The target was a DUF1878 family protein from Neobacillus.

Target sequence: MDKYEMLAEKINMLEFHQKLLLEVVDHPSKKFTRLIIESGLSESEVNHFYSICDKLSKKLEEQKAEGYVYFHPLFDELSISMPDKLDIGQTIKACLSQNLYKSLFQEFEKVIEPS

Starting binder sequence: SSELEKLKAKGKNLTPEDMMKVEDFMMKKFSLGIFSGKDRKEIVKAKIVIFRNPNPSREQKEEALKILKKKKEKYPQFALIFEILIMVAENMLQ

In silico complex, binder last:
Amino acid sequence: MDKYEMLAEKINMLEFHQKLLLEVVDHPSKKFTRLIIESGLSESEVNHFYSICDKLSKKLEEQKAEGYVYFHPLFDELSISMPDKLDIGQTIKACLSQNLYKSLFQEFEKVIEPS
Amino acid sequence: SSELEKLKAKGKNLTPEDMMKVEDFMMKKFSLGIFSGKDRKEIVKAKIVIFRNPNPSREQKEEALKILKKKKEKYPQFALIFEILIMVAENMLQ
């Protein structure tokens, strides 16, 4: 067995153990943390996501102060910029469950769930 | 879908209010995870040309139209939405 096959087998084992650990540790208040793990995001991708959310949160605050009530353009910016691996609907709900960027994702929740 | 059929039938007579309804329909589809990451980004790029850019270049309009036609073929279950967007993009090119 060559070293690439041995590494692939070790990675498969670690992924299986990770799945078992997620079943053991089920934390309802950690839905975004769980989404990171299940989506396979790297730390760099997570930091990039936070950077986008920081920028958009500042834009939202500025636009609200200017009297804006329509924020679909900010939602589009998130949708374009966020990692491909993340589902946008799941991400909004998961971030809200952990109080991450609450104002931002409360507005985006209105965009996707009007009733 | 009855609402989408009514919107399609309006053709060039779509009002800004009608366009908001089309946009709302698209946003709900993104939230359901139906459009995957790369497809989502391409569709949003086309959406921005149609809904957000006040003065898109001819190249931007042509690229949006190409994207929309490709996605219509890939997602025949949502053909009405893409047909409306294609109709709008073609009107912008005239």
């Amino acid at each position: 067995m060559d070293k690439y096959e041995m590494l692939a087998e070790k990675i498969n084992m670690l992924e299986f153990h990770q799945k078992l650990l997620l079943e053991v540790v089920d934390h309802p208040s950690k839905k975004f943390t769980r989404l990171i793990i299940e989506s396979g995001l790297s730390e760099s991708e997570v930091n990039h996501f936070y950077s986008i959310c920081d920028k958009l949160s500042k834009k939202l605050e500025e636009q609200k102060a200017e009297g804006y009530v329509y924020f679909h353009p900010l939602f589009d910016e998130l949708s374009i910029s966020m990692p491909d691996k993340l589902d946008i609907g799941q991400t909004i709900k998961a971030c809200l469950s952990q109080n991450l960027y609450k104002s931002l994702f409360q507005e985006f929740e209105k965009v996707i769930e009007p009733s | 879908s009855s609402e989408l059929e009514k919107l399609k039938a309006k053709g060039k007579n779509l009002t800004p209010e009608d366009m908001m309804k089309v946009e709302d329909f698209m946003m709900k589809k993104f939230s359901l995870g139906i459009f995957s990451g790369k497809d989502r980004k391409e569709i949003v790029k086309a959406k921005i040309v149609i809904f957000r850019n006040p003065n898109p270049s001819r190249e931007q309009k042509e690229e949006a139209l190409k994207i929309l036609k490709k996605k219509k073929e890939k997602y025949p279950q949502f053909a009405l939405i893409f047909e409306i967007l294609i109709m709008v993009a073609e009107n912008m090119l005239q």

No experimental measurements were used, so all structures and binding effects are computational predictions.

## Mutant 1: Met27Val

The predicted outcome of Met27Val was a large gain in binding. The starting binder had no reliable placement on the target, whereas Val27, in the binder's second helix, settled against the target's Phe75 and Val111. A compact, branched side chain may have fitted this nonpolar surface more readily than flexible methionine. The mutant became the baseline, the best design so far.

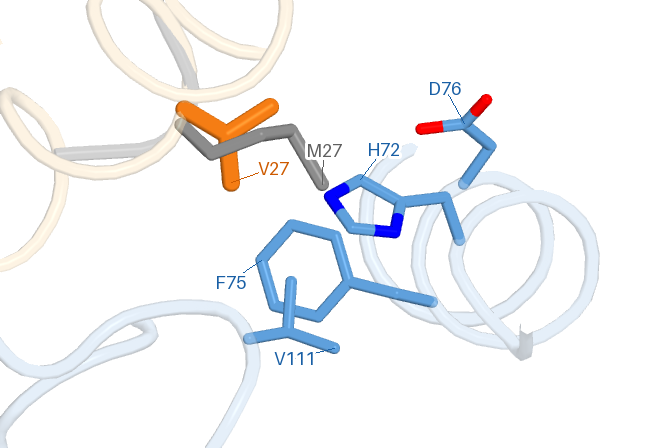
Met27Val, with the old side chain in gray, the new in orange, and target residues His72, Phe75, Asp76 and Val111 in blue. In every panel, a dashed line is a polar contact in that particular model; the text counts only contacts that most of the models share.

## Mutant 2: Glu23Asp

Set against the baseline, Glu23Asp was predicted to outperform it. Both acids, in the second helix, hydrogen-bonded to the target's Tyr70, rested against His72 and lay near the like-charged Asp76. These unchanged contacts did not explain the gain. Asp23 was carried forward.

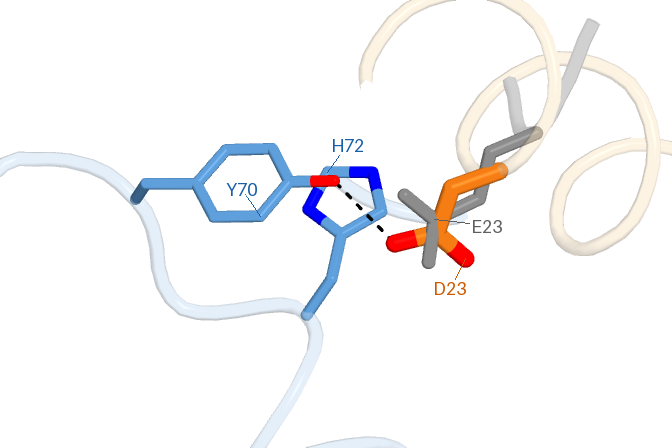
Glu23Asp beside the target's Tyr70 and His72.

## Mutant 3: Val27Met

Carrying Val27Met, the binder was expected to bind much more weakly than the baseline. Methionine touched the same target residues as valine (His72, Phe75 and Val111), but the binder's Lys28 lost its hydrogen bond to the Val111 backbone. In these surroundings, the longer side chain may have shifted the helix. Val27 stayed.

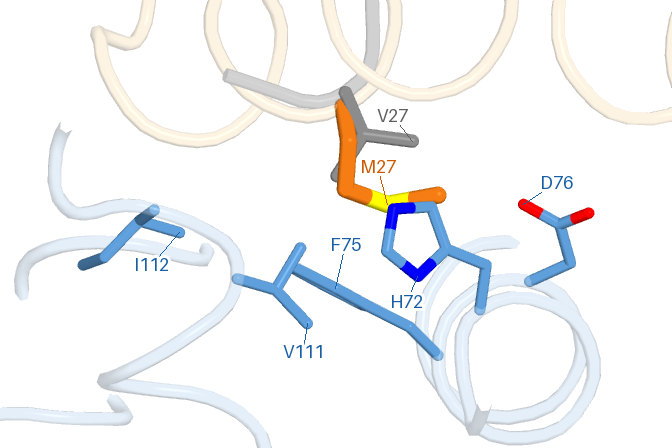
Val27Met with the target's His72, Phe75, Asp76, Val111 and Ile112.

## Mutant 4: Phe25Glu

The computed outcome of Phe25Glu was a loss of binding. Neither residue at this second-helix position made lasting contact with the target. Replacing an aromatic ring with a charge may instead have disturbed the binder's own packing. Phe25 was retained.

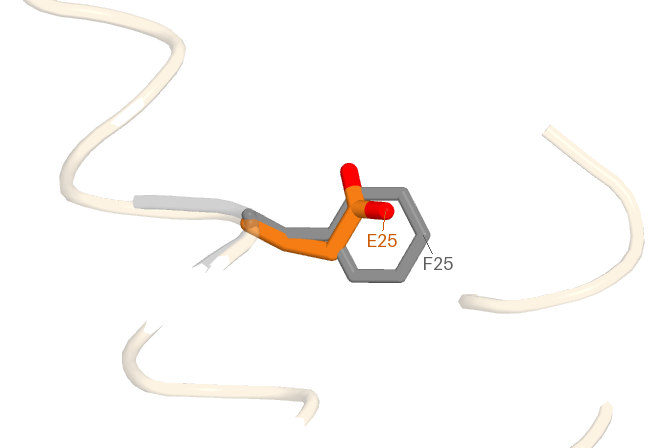
Phe25Glu, with no target residue near enough to be drawn.

## Mutant 5: Asp24Asn

The Asp24Asn mutant underperformed the baseline in the predictions. Asparagine preserved the second helix's hydrogen bond to the target's His72, but the binder's Asp23 stopped packing against that ring. New contacts from binder Phe30 to target Phe75 and binder Arg40 to target Ser79 did not compensate. A charged carboxylate may have partnered histidine better than a neutral amide, and Asp24 remained.

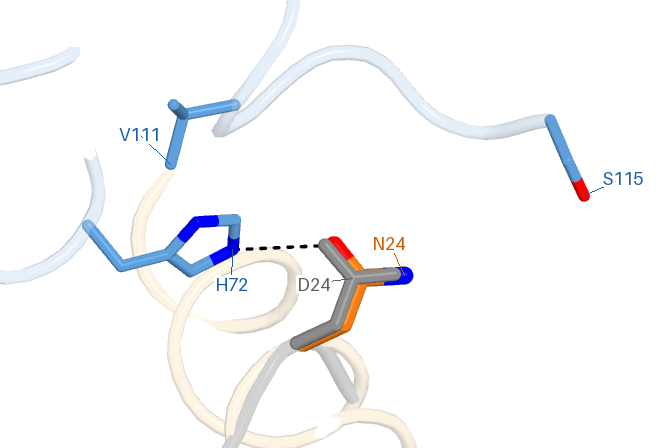
Asp24Asn near the target's His72, Val111 and Ser115.

## Mutant 6: Lys45Ala

Carrying Lys45Ala, the binder was predicted to bind about as well as the baseline. Lysine, in the third helix, only grazed the target's Ile80, as did alanine, suggesting that the long, charged side chain contributed little. The baseline was unchanged.

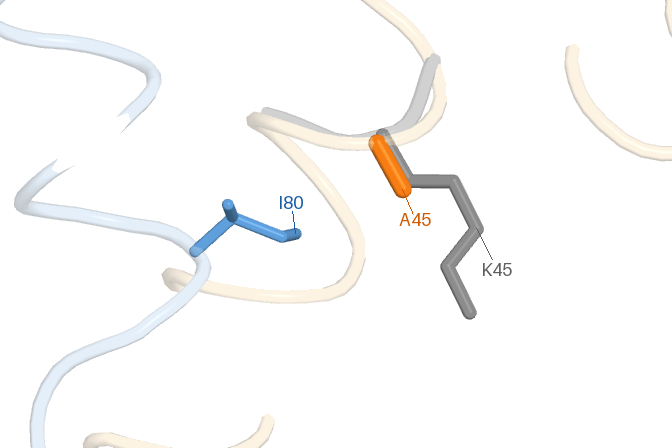
Lys45Ala beside the target's Ile80.

## Mutant 7: Gly37Val

The modelled outcome of Gly37Val was weaker binding. In this binder loop, glycine had scarcely reached the target's Asp84, while valine pressed against it. The binder's Arg40 lost its packing with target Met82 and its hydrogen bond to the Leu86 backbone, although new bonds formed from Arg40 to target Ser79 and from binder Lys41 to the target's Ile80 backbone. Nonpolar bulk beside an acid, or a stiffer loop, may have displaced Arg40. Gly37 was kept.

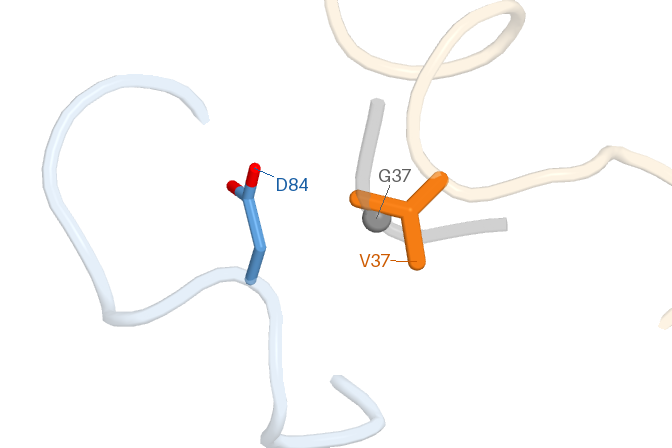
Gly37Val next to the target's Asp84.

## Mutant 8: Lys47Thr

Compared with the baseline, Lys47Thr fell far behind in predicted binding. Lysine had reached from the third helix to form a salt bridge with the target's Asp76, whereas short, neutral threonine made no stable contact. Binder Asp23 also lost its hydrogen bond to target Tyr70, and binder Arg52 its contact with target Pro73. The salt bridge therefore appeared to steady neighboring interactions, and Lys47 stayed.

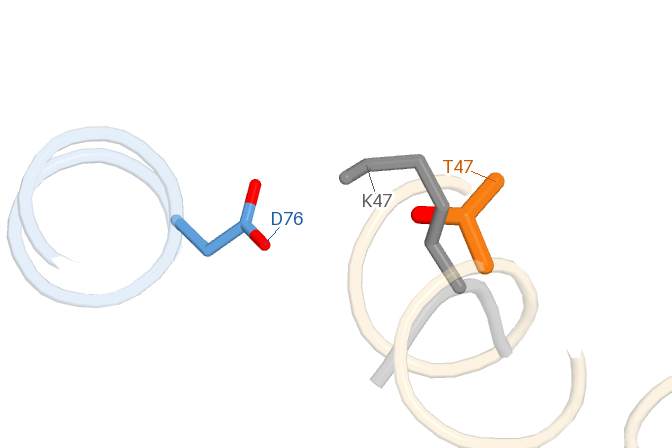
Lys47Thr and the target's Asp76.

## Mutant 9: Lys45Arg

Carrying Lys45Arg, the binder was expected to be weaker than the baseline. Arginine lay more fully against the target's Ile80 than lysine had. Since alanine was tolerated here, the bulky, charged group may simply have been a poor neighbor for isoleucine. The mutation was dropped.

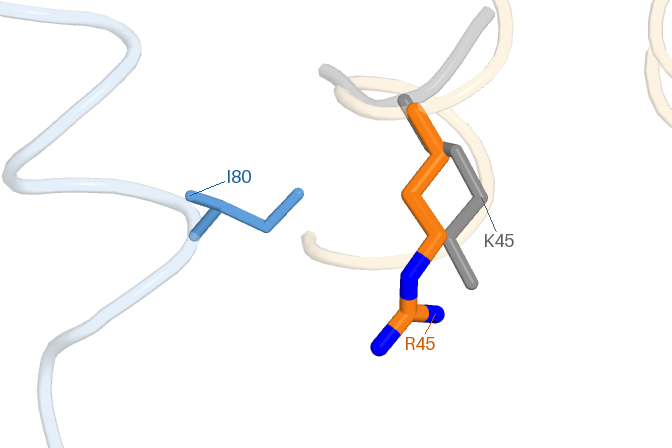
Lys45Arg beside the target's Ile80.

## Mutant 10: Phe30Trp and Arg52Glu

The predicted outcome of Phe30Trp with Arg52Glu was a large loss of binding. In the second helix, Phe30 had brushed the target's Phe75 and Ile88, but tryptophan held no contact. In the third, Arg52 had packed against the target's His72 and Pro73 and formed a salt bridge with Asp76. Glutamate kept Pro73, lost His72 and put a negative charge against Asp76. Repulsion was a plausible cause, but the two mutations' effects could not be separated, and neither was kept.

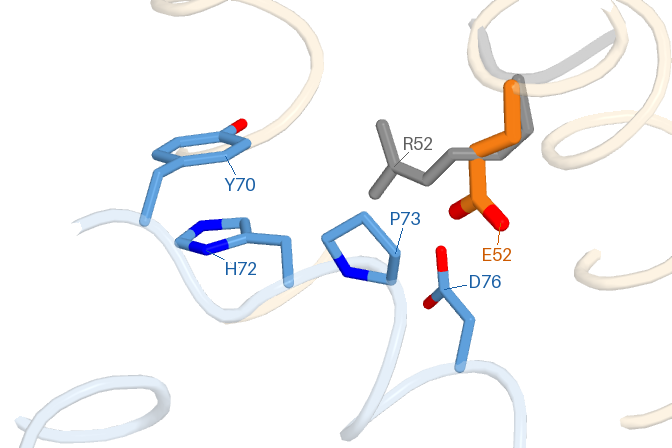
Arg52Glu with the target's Tyr70, His72, Pro73 and Asp76.

## Mutant 11: Lys47Leu

The Lys47Leu mutant was computed to underperform the baseline by a wide margin. Like threonine, leucine gave up the salt bridge to the target's Asp76 and found no other partner. The binder's Met20 and Asp23 lost hold of target Tyr70, and Asp23 also left His72. Because leucine suits helices well, the missing charge was the likelier cause. Lys47 again remained.

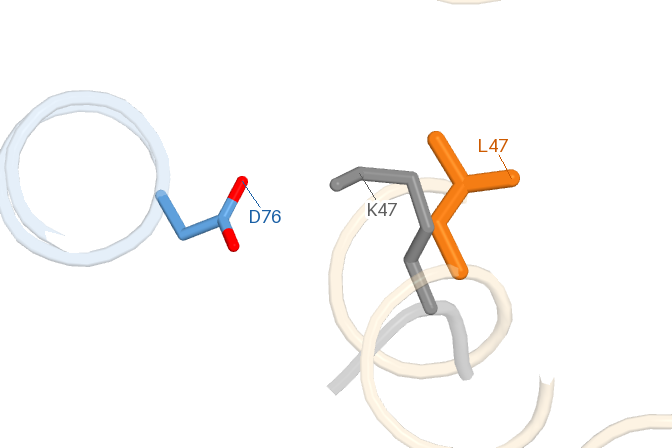
Lys47Leu and the target's Asp76.

## Mutant 12: Asp24Glu

Carrying Asp24Glu, the binder was predicted to bind less tightly than the baseline. Glutamate touched the target's His72 without hydrogen-bonding to it, and the binder's Asp23, Val27 and Arg52 all lost contact with that ring. Together with Asp24Asn, this suggested that the position needed both aspartate's charge and its short reach. Asp24 was retained.

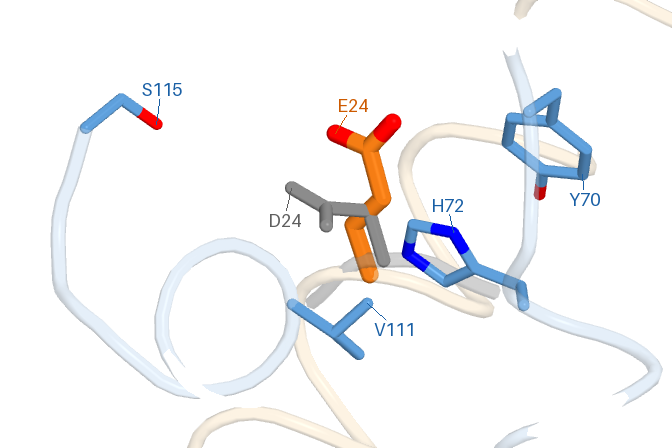
Asp24Glu near the target's Tyr70, His72, Val111 and Ser115.

## Mutant 13: Arg52Tyr

The computed outcome of Arg52Tyr was a loss of binding. Tyrosine stayed against the target's Pro73 and added a hydrogen bond to Tyr70, but surrendered the His72 contact and the Asp76 salt bridge. A neutral hydrogen bond apparently could not replace the charge pair, and Arg52 stayed.

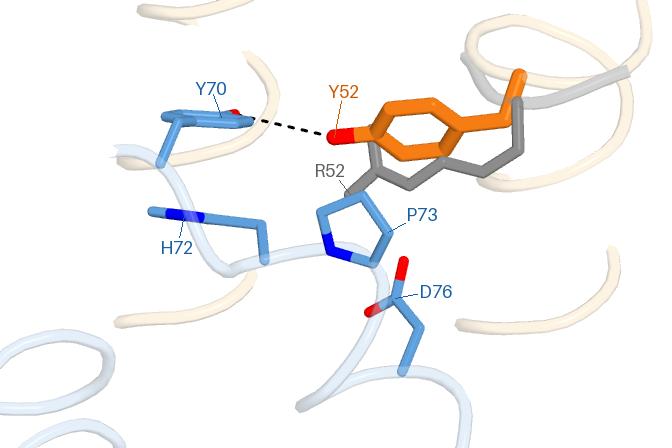
Arg52Tyr with the target's Tyr70, His72, Pro73 and Asp76.

## Mutant 14: Val27Lys

In predicted binding, Val27Lys stood far below the baseline. Valine had nestled among the target's His72, Phe75 and Val111, but with lysine no dependable binding arrangement emerged. Burying a charge against this largely nonpolar patch was probably too costly. The mutation was discarded.

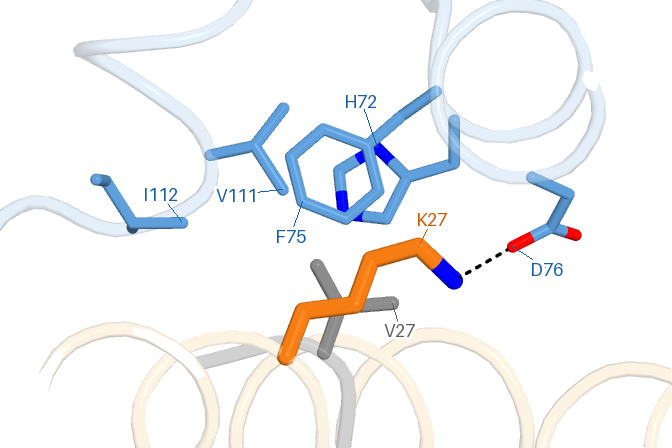
Val27Lys with the target's His72, Phe75, Asp76, Val111 and Ile112.

## Mutant 15: Val27Met and Ser31Leu

Carrying Val27Met and Ser31Leu, the binder was expected to be stronger than the baseline. Met27 kept valine's contacts and also reached the target's Phe108. One helical turn along, Ser31 had touched the target's Ile112 and hydrogen-bonded to its backbone; leucine traded that bond for packing against both Ile112 and Phe75. The binder's Phe30 also closed on Phe75, while its Lys28 exchanged a hydrogen bond to target Val111 for packing.

This mutant differed from mutant 3 only by Leu31, so leucine turned a large predicted loss into a gain, perhaps by completing a hydrophobic cluster around Met27. Leu31 was not tested with Val27. Both mutations entered the baseline.

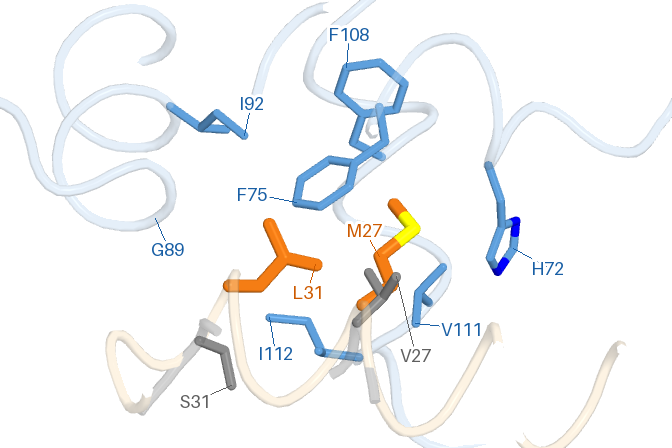
Val27Met and Ser31Leu with the target's His72, Phe75, Gly89, Ile92, Phe108, Val111 and Ile112.

## Mutant 16: Leu31Tyr

The predicted outcome of Leu31Tyr was no real change in binding. Tyrosine kept leucine's contacts, extended to the target's Gly89, Ile92, Lys93, Glu109 and Val111, and hydrogen-bonded to Glu109 and, backbone to backbone, to Gly89. The cost of removing water from these polar groups may have offset the wider contact. Leu31 remained.

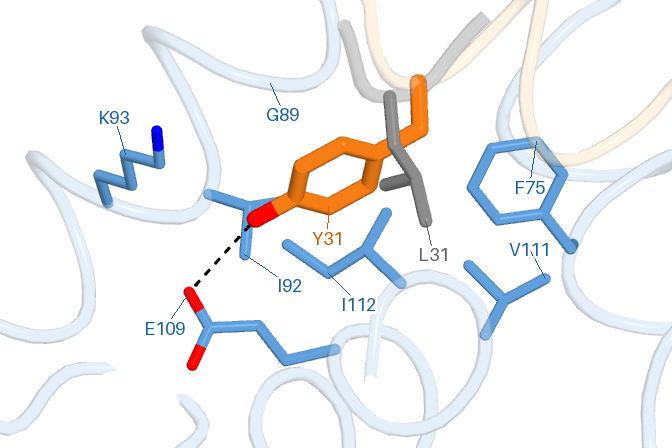
Leu31Tyr among the target's Phe75, Gly89, Ile92, Lys93, Glu109, Val111 and Ile112.

## Mutant 17: Arg52Glu

Set against the baseline, Arg52Glu alone was predicted to underperform it. Glutamate still touched the target's Pro73, but lost His72 and replaced attraction to Asp76 with likely repulsion. The loss was smaller than in mutant 10, hinting that Trp30 had added a penalty there, although the baselines differed. Arg52 was kept.

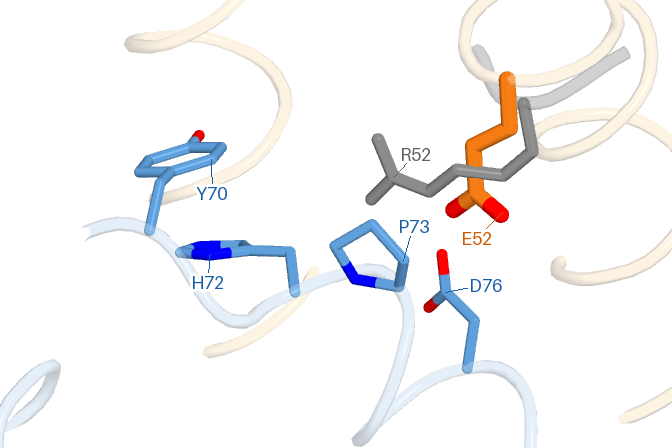
Arg52Glu with the target's Tyr70, His72, Pro73 and Asp76.

## What the predictions favored

The best design was mutant 15, which had a confidently modelled interface and was predicted to bind far better than the starting binder. Because position 27 had returned to methionine, it differed from the start only by Glu23Asp and Ser31Leu.

Final binder sequence: SSELEKLKAKGKNLTPEDMMKVDDFMMKKFLLGIFSGKDRKEIVKAKIVIFRNPNPSREQKEEALKILKKKKEKYPQFALIFEILIMVAENMLQ

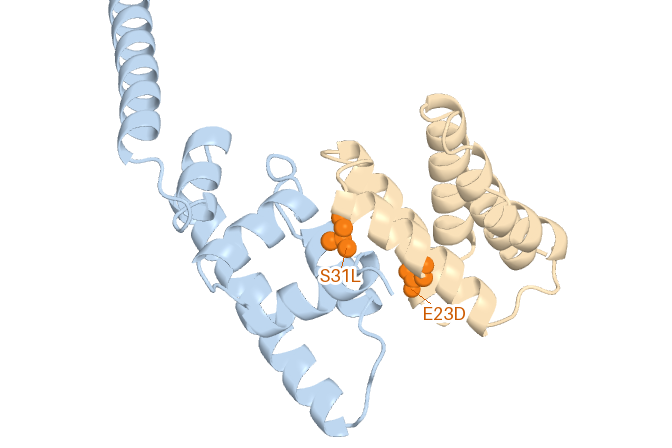
The final complex, with the target in pale blue, the binder in pale orange and the side chains that differ from the start as orange spheres.

The predictions favored hydrophobic side chains over the target's Phe75, Phe108, Val111 and Ile112. Binder position 27 did best with valine when position 31 was serine, while methionine worked alongside Leu31, which tyrosine could replace. Short acids were preferred at binder positions 23 and 24, facing the target's Tyr70 and His72, and long, positive side chains at 47 and 52, paired with its Asp76. The binder's Arg40 and Lys41, never mutated, held the target's loop from Met82 to Leu86 through backbone hydrogen bonds and a Lys41 salt bridge to Asp84.

The changes to avoid were a charge at binder position 27, loss of positive charge at 47 or 52, and a neutral or longer replacement for Asp24. Valine at 37, arginine at 45 and glutamate at 25 were also disfavored.